Minibinder design against a Marinobacter pelagius reverse transcriptase

Target sequence, possibly a single domain of the enzyme: MYDADQSIQQSIRELGGTYRRYSDDILLIVPNGRGAEAESVVKIELGKIRLQVNSAKTVRCRFLRKEGSLRSFSVDENFIVQDPSSTSYLGLTFDGRNMRVRDSTIARFMIKANRAIDRARIAAAARGESQLKKRQLYARLTSLGYGTAYGDAVYDQSNQVLPKGAPRLGFFKYLQLAAKVTNSDAIRTQIRQIENQVFREIDRAEKRLEKHTASG

Starting binder, 92 residues: MSKKEEFFKLAEEKGYLQSDRQEELAEEFVEEYEDEDESVEELLDKFVYIMTSVGGLQFVKVILNGKEVNVLVEENDDGEFDVLGFPKDKKF

A model of the two together, with the target as the first chain:
């Protein structure tokens, strides 16, 4: 894979573009009119190592300047502009204006966070308590591991699975890094919104716990 | 029938499985929650709440082939709605 990456990268640079790959996610950015050539390079080089591009998962878009700002549009296999669209890479989306965390990624975190809060409420109720240990619960929620879209395994730069017990990048650490790297105020706003919702859910769970204890 | 199967049957009946992304999120939710004491009706309500509690996601009721269904959409920066994921080629 490494040799194919270097060959693709060199060929894409010669087209005036940029090539990025992380695991099985490939990003190609090329000048207008060079999309077909860039795809051909990738397909040929992957074919040499008996790999194929999954056409059903291939997304093509073109960035056009509209009303003084950059906008993103989907394109078909002949690179003809279709409807407005956004582009995703590594759990982030870009629509020509804003870099954001993908909403499905946020939803997945909220599924796990709400489960942890429910479990804490049930456990407190079983102990006859009317309040949650909010600081401890928040600390657990902020340390929830939610790897960068490649499952629970954590890999170093040599693509090896890290030892059991190695530190994992927590969901909020990932978002903070993403905001810093992209210098995105939209991501910073998303982080604040997620934190606010987590606190709101903890408050709701505590009110449910207080009501249960009073009636029981 | 397993609780997971009951959940998916109810979600399909109520029209909450309209895109591959809606199904993907529902699968992840039920795998996380299937051992809870709550009924599948309560779980479906919780799923809908969690999906729309943060971010720009919402369920929009639409008529497809004469049936009311719930499509998960994302509000873009222009105030328009994009369907999250690809529509399923399904009969009702």
């Amino acid at each position: 894979m490494y040799d194919a990456d270097q060959s693709i990268q060199q060929s894409i640079r010669e087209l005036g573009g940029t090539y990025r790959r992380y695991s099985d996610d490939i990003l190609l950015i090329v000048p207008n009119g060079r999309g077909a050539e860039a795809e051909s390079v990738v397909k040929i080089e992957l074919g040499k190592i008996r790999l194929q591009v999954n056409s059903a998962k291939t997304v093509r878009c073109r960035f056009l300047r509209k009303e003084g700002s950059l906008r993103s549009f989907s394109v078909d296999e002949n690179f003809i502009v279709q409807d407005p669209s956004s582009t995703s890479y590594l759990g982030l989306t870009f629509d020509g204006r804003n870099m954001r965390v993908r909403d499905s990624t946020i939803a997945r975190f909220m599924i796990k966070a709400n489960r942890a809060i429910d479990r804490a409420r049930i456990a407190a109720a079983a102990r006859g308590e009317s309040q949650l240990k909010k600081r401890q619960l928040y600390a657990r929620l902020t340390s929830l591991g939610y790897g960068t879209a490649y499952g629970d395994a954590v890999y170093d730069q040599s693509n090896q699975v890290l030892p059991k017990g190695a530190p994992r990048l927590g969901f909020f650490k990932y978002l903070q890094l993403a905001a810093k790297v992209t210098n995105s105020d939209a991501i910073r706003t998303q982080i604040r919104q997620i934190e606010n919702q987590v606190f709101r859910e903890i408050d709701r769970a505590e009110k449910r716990l207080e009501k249960h204890t009073a009636s029981g | 029938m397993s609780k997971k199967e009951e959940f998916f049957k109810l979600a399909e009946e109520k029209g909450y499985l309209q895109s591959d992304r809606q199904e993907e999120l529902a699968e992840e939710f039920v795998e996380e929650y299937e051992d809870e004491d709550e009924s599948v009706e309560e779980l479906l309500d919780k799923f809908v709440y969690i999906m729309t509690s943060v971010g720009g996601l919402q369920f929009v009721k639409v008529i497809l082939n004469g049936k009311e269904v719930n499509v998960l959409v994302e509000e873009n920066d222009d105030g328009e709605f994009d369907v999250l994921g690809f529509p399923k080629d399904k009969k009702f």

The site centred on a helical stretch of the target where the nonpolar Ile106, Ala107, Met110 and Ile111 lay among charged residues, including Asp103, Arg108, Lys112, Arg115 and Asp118. It extended to the target's helical Gln197, Glu201 and Arg204, and to strand and loop residues such as Arg71, Asp95 and Arg97. The binder faced it mainly with its second and third helices and nearby loops. All structures and binding changes described here were computed, not measured.

Each candidate was built from the best design up to that point, called the working design, and was compared with it.

1. With arginine in place of the binder's Lys46, binding was predicted to stay about the same. Lys46, on the third helix, formed a salt bridge with the target's Asp118, and arginine formed it too. Both side chains are long and positive, which probably made them interchangeable here. The starting binder remained the working design.

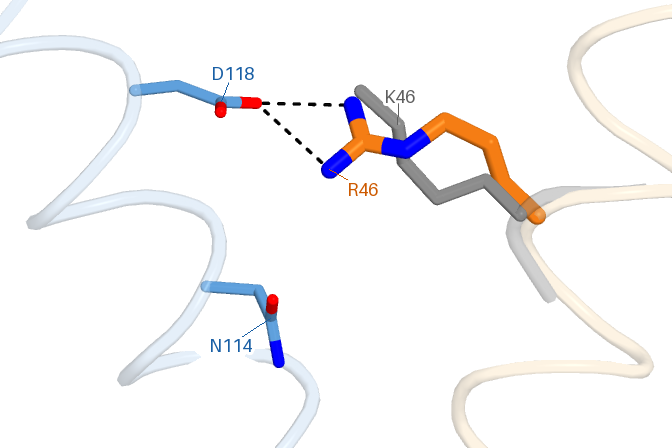
Arginine in place of binder Lys46 near target Asn114 and Asp118, with the old side chain in gray, the new one in orange and target residues in blue. Here and below, any dashes link polar atoms that lie close in one sampled model; the text goes by what most predictions agree on, which may be fewer bonds.

2. Relative to the working design, glutamate in place of the binder's Ser53 was predicted to bind far worse. The small serine, on the third helix, had rested against the target's Gln197. The candidate had no reliable docked position, so its contacts could not be read. A longer, charged side chain may simply not have fitted there. Ser53 was kept.

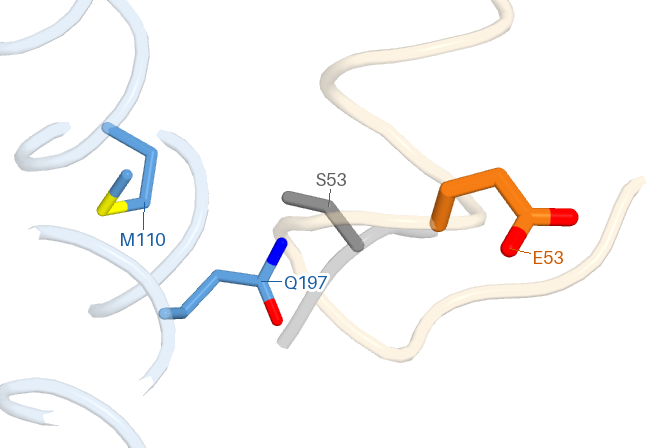
Glutamate in place of binder Ser53, with target Met110 and Gln197.

3. This candidate put glutamate in place of the binder's Leu57 and tyrosine in place of its Glu74, and the predicted effect on binding was destabilizing. Both strand positions had touched the target's Asp103. Tyr74 removed one negative charge from beside that aspartate and hydrogen-bonded to the target's Arg100, but Glu57 set a new negative charge against Asp103. That repulsion was a plausible cause, although neither mutation was tested alone. Both were discarded.

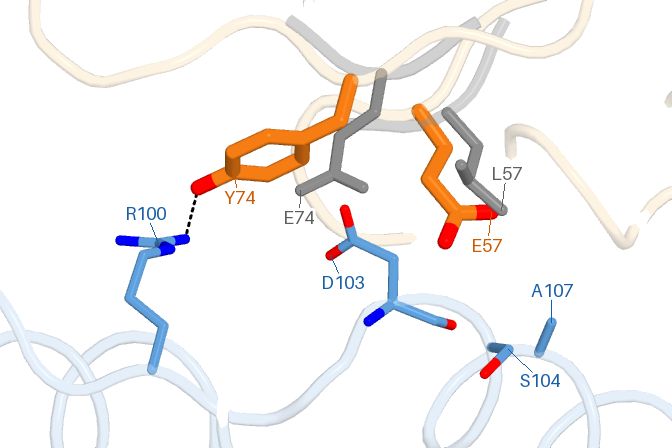
Glutamate in place of binder Leu57 and tyrosine in place of Glu74, with target Arg100, Asp103, Ser104 and Ala107.

4. With serine in place of the binder's Thr52, modelled engagement with the target strengthened. Neither side chain at this third-helix position made steady contact with the target, but other contacts moved. The binder's Leu25 left the target's Arg108 for Ala107, and its Val54 also reached Ala107 while leaving Ile194 and Gln197. Binder Arg21 came to lie against target Ser104. Losing threonine's methyl group may have let the helices settle differently, an indirect effect at most. Ser52 entered the working design.

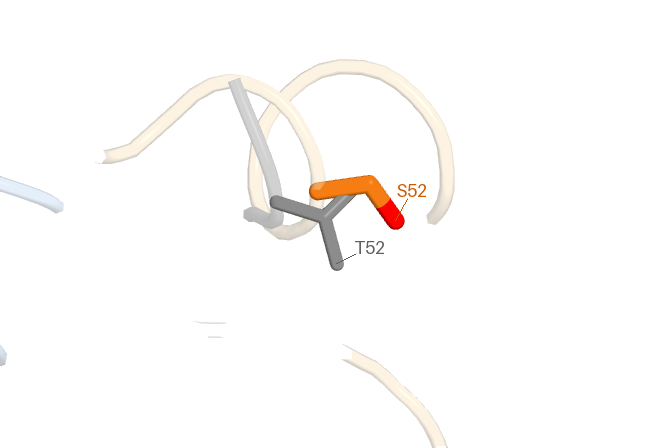
Serine in place of binder Thr52, with no target residue near enough to be drawn.

5. Threonine in place of the binder's Leu25 came out far behind the working design in predicted binding. Leucine had reached from the second helix to the target's Ala107, whereas threonine only grazed Ile111. The binder's Met51 also lost its contact with that isoleucine, and binder Arg21 traded target Ser104 for a salt bridge with Asp103. The shorter, more polar threonine probably left the nonpolar patch poorly covered. Leu25 stayed.

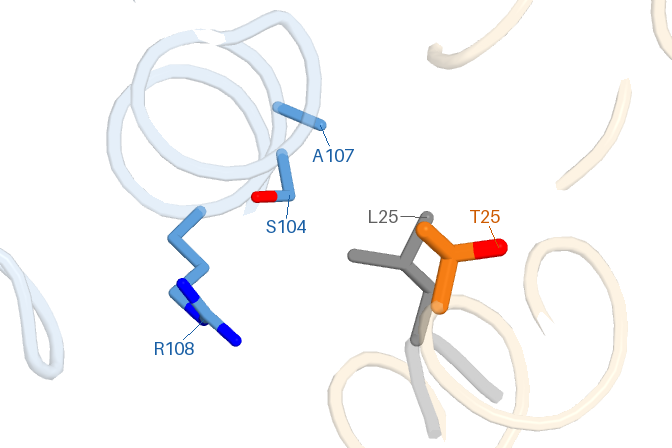
Threonine in place of binder Leu25, with target Ser104, Ala107 and Arg108.

6. When the binder received lysine in place of Glu34 and serine in place of Gly56, predicted binding was essentially unchanged. Both were loop positions, and residue 34 had no steady contact with the target under either charge. Gly56 had only brushed the target's Asp103, while serine offered it a hydrogen bond. Such a bond may gain little when it merely replaces bonds to water. Neither mutation was carried forward.

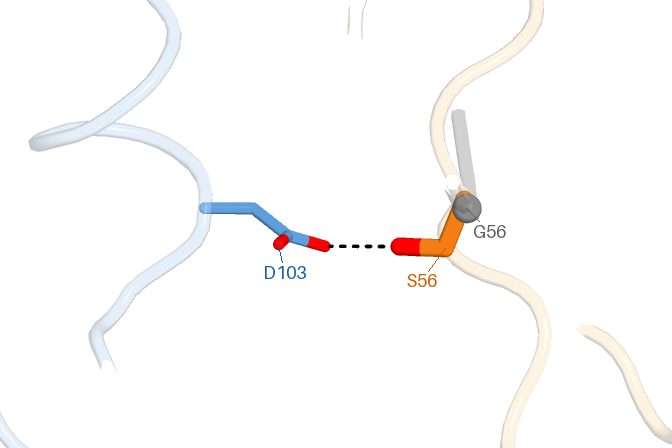
Serine in place of binder Gly56, with target Asp103.

7. Compared with the working design, isoleucine in place of the binder's Arg21 was expected to bind better. The arginine, on the second helix, had touched and hydrogen-bonded to the target's Ser104, but it also held a positive charge near the target's Arg102. Isoleucine hardly reached Ser104, and the binder's Leu25 regained its contact with target Arg108. Relief of charge repulsion seemed to outweigh the lost hydrogen bond. Ile21 joined Ser52 in the working design.

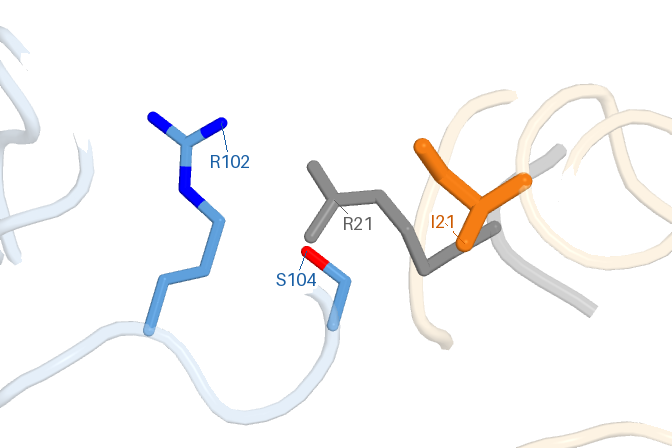
Isoleucine in place of binder Arg21, with target Arg102 and Ser104.

8. Asparagine in place of the binder's Asp89 was computed to be neutral for binding. This loop residue near the C-terminus had no lasting contact with the target before or after, so its charge probably mattered little. The working design kept Asp89.

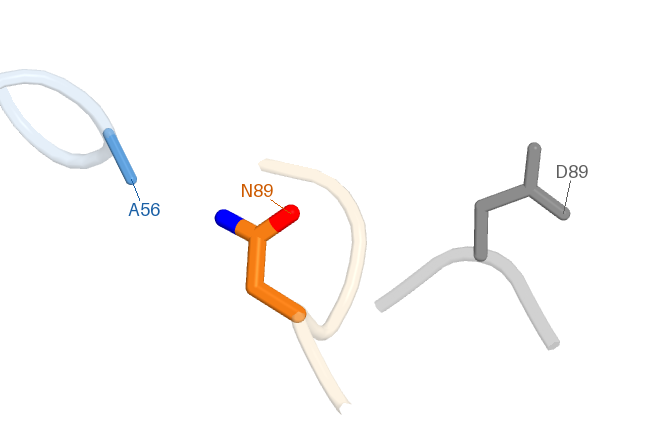
Asparagine in place of binder Asp89 near target Ala56, with the old binder superimposed on the new pose.

9. With phenylalanine in place of the binder's Glu28 and tyrosine in place of its Asp77, predicted engagement increased. Glu28, on the second helix, had lain against the target's Arg108 and formed a salt bridge with it. Phenylalanine gave up the bridge but spread across Arg108, Ile111 and Lys112, where a ring could cover both the isoleucine and the hydrocarbon stems of the basic residues. In its loop, Asp77 had bonded to the target's Asn98 and Arg100 while sitting near the like-charged Asp95. Tyrosine instead hydrogen-bonded to the target's Arg71 and Arg97 and lay against Asp95 and Arg97. Either mutation could have helped, and both entered the working design.

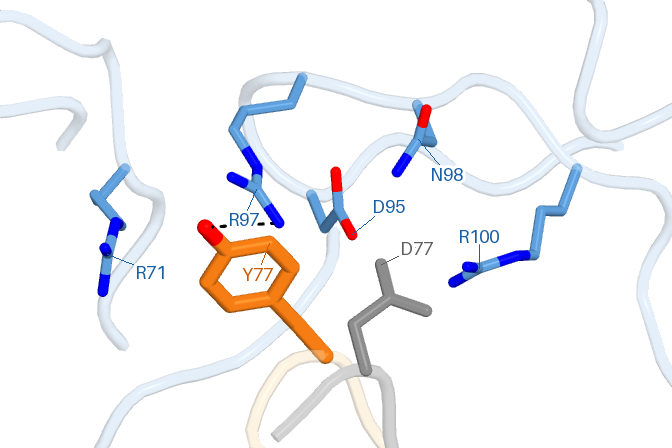
Tyrosine in place of binder Asp77, with target Arg71, Asp95, Arg97, Asn98 and Arg100.

10. Leucine in place of the binder's Ile50, together with lysine in place of its Phe92, fell behind the working design in predicted binding. Ile50, on the third helix, had fitted against the target's Met110, Ile111 and Asn114. Leucine, equal in size but branched differently, no longer reached Met110. Residue 92, at the end of the chain, made no steady target contact in either form. The poorer fit at position 50 was thus the likelier cause, though it was not isolated. Both mutations were dropped.

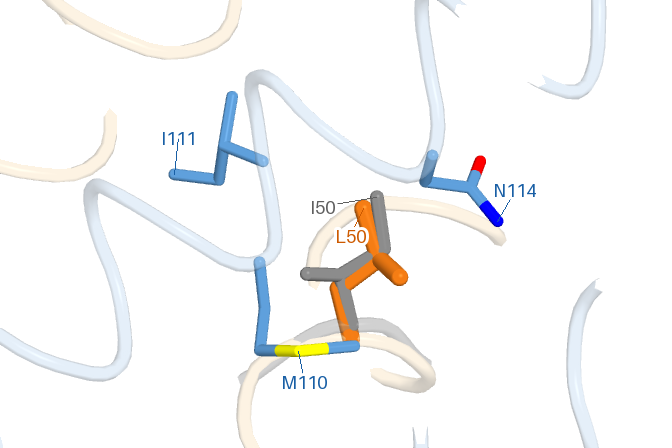
Leucine in place of binder Ile50, with target Met110, Ile111 and Asn114.

11. When tyrosine was introduced in place of the binder's Ile50, predicted binding weakened sharply. Tyrosine still touched the target's Asn114 and added a hydrogen bond to Asp118, but it lost both Met110 and Ile111. On the same helix, the binder's Tyr49 and Ser53 lost their packing against target Glu201 and Gln197, respectively. Taken with the leucine candidate, this suggested that the spot required a close nonpolar fit, for which a hydrogen bond was no substitute. Ile50 was retained.

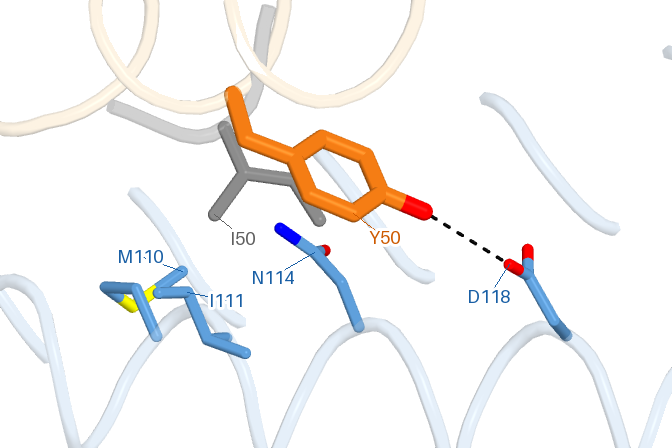
Tyrosine in place of binder Ile50, with target Met110, Ile111, Asn114 and Asp118.

12. Set against the working design, proline in place of the binder's Phe28 was modelled as binding far worse. Where the aromatic ring had covered the target's Arg108, Ile111 and Lys112, proline made only glancing contact with Arg108. The binder shifted on the target, and its Leu25 and Glu32 came away from Arg108 and Lys112, respectively. Proline lacks the backbone hydrogen that a helix relies on, so distortion may have compounded the lost packing. Phe28 stayed.

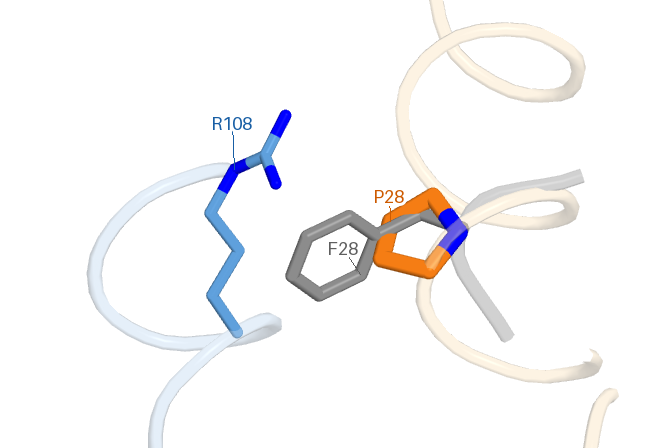
Proline in place of binder Phe28 near target Arg108, with the old binder superimposed on the new pose.

13. Asparagine in place of the binder's Lys46 was predicted to destabilize binding. The short, neutral side chain scarcely reached the target's Asp118, and the salt bridge disappeared. Since arginine had preserved both the bridge and the predicted binding, the position appeared to need reach and positive charge. Lys46 was kept.

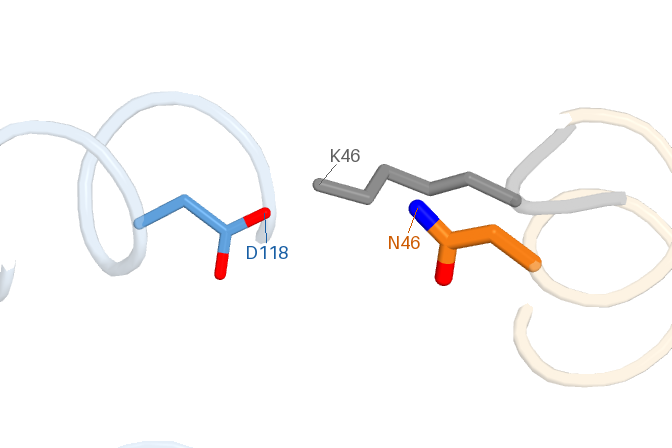
Asparagine in place of binder Lys46, with target Asp118.

14. With isoleucine in place of the binder's Tyr33 and phenylalanine in place of its Leu57, modelled engagement fell steeply. Tyr33, on the second helix, had hydrogen-bonded to the target backbone at Ile111 and Arg115 and rested against Arg115. Isoleucine, shorter and without a hydroxyl, made no steady target contact. Phe57 touched the target's Asp103 as leucine had. The binder shifted, with its Glu34 gaining a salt bridge to target Arg115 and its Asp35 losing one. Loss of the tyrosine was the more evident explanation, but the bulkier Phe57 could have contributed. Neither was adopted.

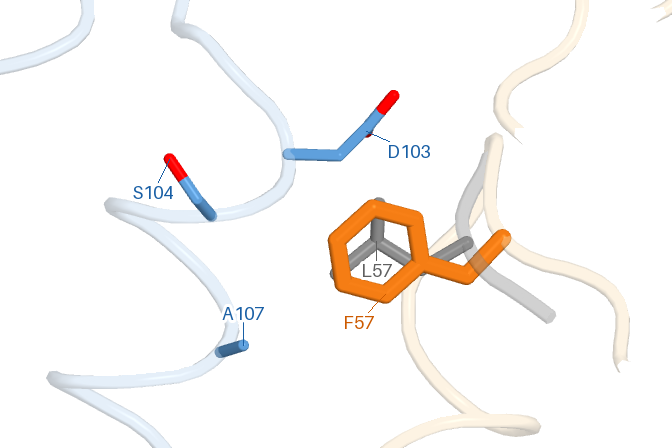
Phenylalanine in place of binder Leu57, with target Asp103, Ser104 and Ala107.

15. Serine in place of the binder's Met51 landed far behind the working design in predicted binding. Methionine had extended from the third helix onto the target's Ala107 and Ile111. With serine, no dependable arrangement of the complex emerged, leaving no new contacts to inspect. A small polar residue presumably left a gap in the nonpolar centre of the interface. Met51 was retained.

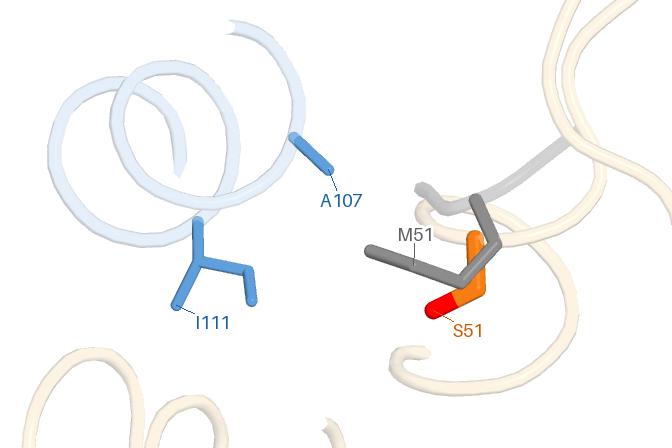
Serine in place of binder Met51, with target Ala107 and Ile111 and the candidate superimposed on the earlier design's pose.

16. When the binder received leucine in place of Phe29 and aspartate in place of Tyr77, binding was predicted to hold about level. Leu29, on the second helix, touched the target's Ile111 just as phenylalanine had. The restored Asp77 gave up tyrosine's contacts with the target's Arg71 and Arg97, bonded to Asn98 and again sat near the negative Asp95. This hinted that Phe28 had supplied more of the gain in candidate 9, although Leu29 could have masked a cost at position 77. The working design was unchanged.

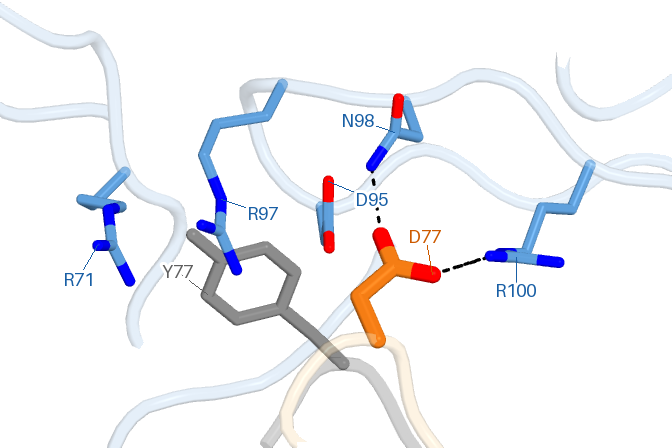
Aspartate in place of binder Tyr77, with target Arg71, Asp95, Arg97, Asn98 and Arg100.

The best design overall was candidate 9, which differed from the start by Ile21, Phe28, Ser52 and Tyr77. It was predicted to bind far better than the starting binder, and its interface was modelled with confidence.

Final sequence: MSKKEEFFKLAEEKGYLQSDIQEELAEFFVEEYEDEDESVEELLDKFVYIMSSVGGLQFVKVILNGKEVNVLVEENYDGEFDVLGFPKDKKF

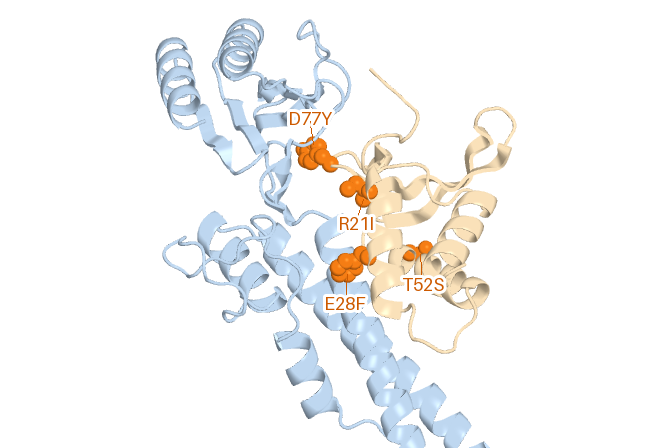
The whole final complex, with the target in pale blue, the binder in pale orange and the side chains that differ from the start as orange spheres.

The predictions favored close nonpolar coverage of the target's Ala107, Met110 and Ile111. On the binder, that meant leucine at 25, isoleucine at 50, methionine at 51 and probably an aromatic ring at 28, with either phenylalanine or leucine apparently acceptable at 29. Around this centre, they favored a long positive side chain at binder position 46 for target Asp118, and an uncharged one at 21 near target Arg102. Serine suited binder positions 52 and 53. Tyrosine at 33 appeared to be an anchor to the target backbone, while the case for tyrosine at 77 was weaker. Acidic binder residues at 32, 35 and 36 paired with the target's Arg115, though none was tested by mutation.

The predictions argued against polar substitutions at binder positions 25, 50 and 51, proline at 28, glutamate at 53 and probably a negative charge at 57, beside target Asp103. A new hydrogen bond or salt bridge did not make up for lost nonpolar contact in the centre of the site.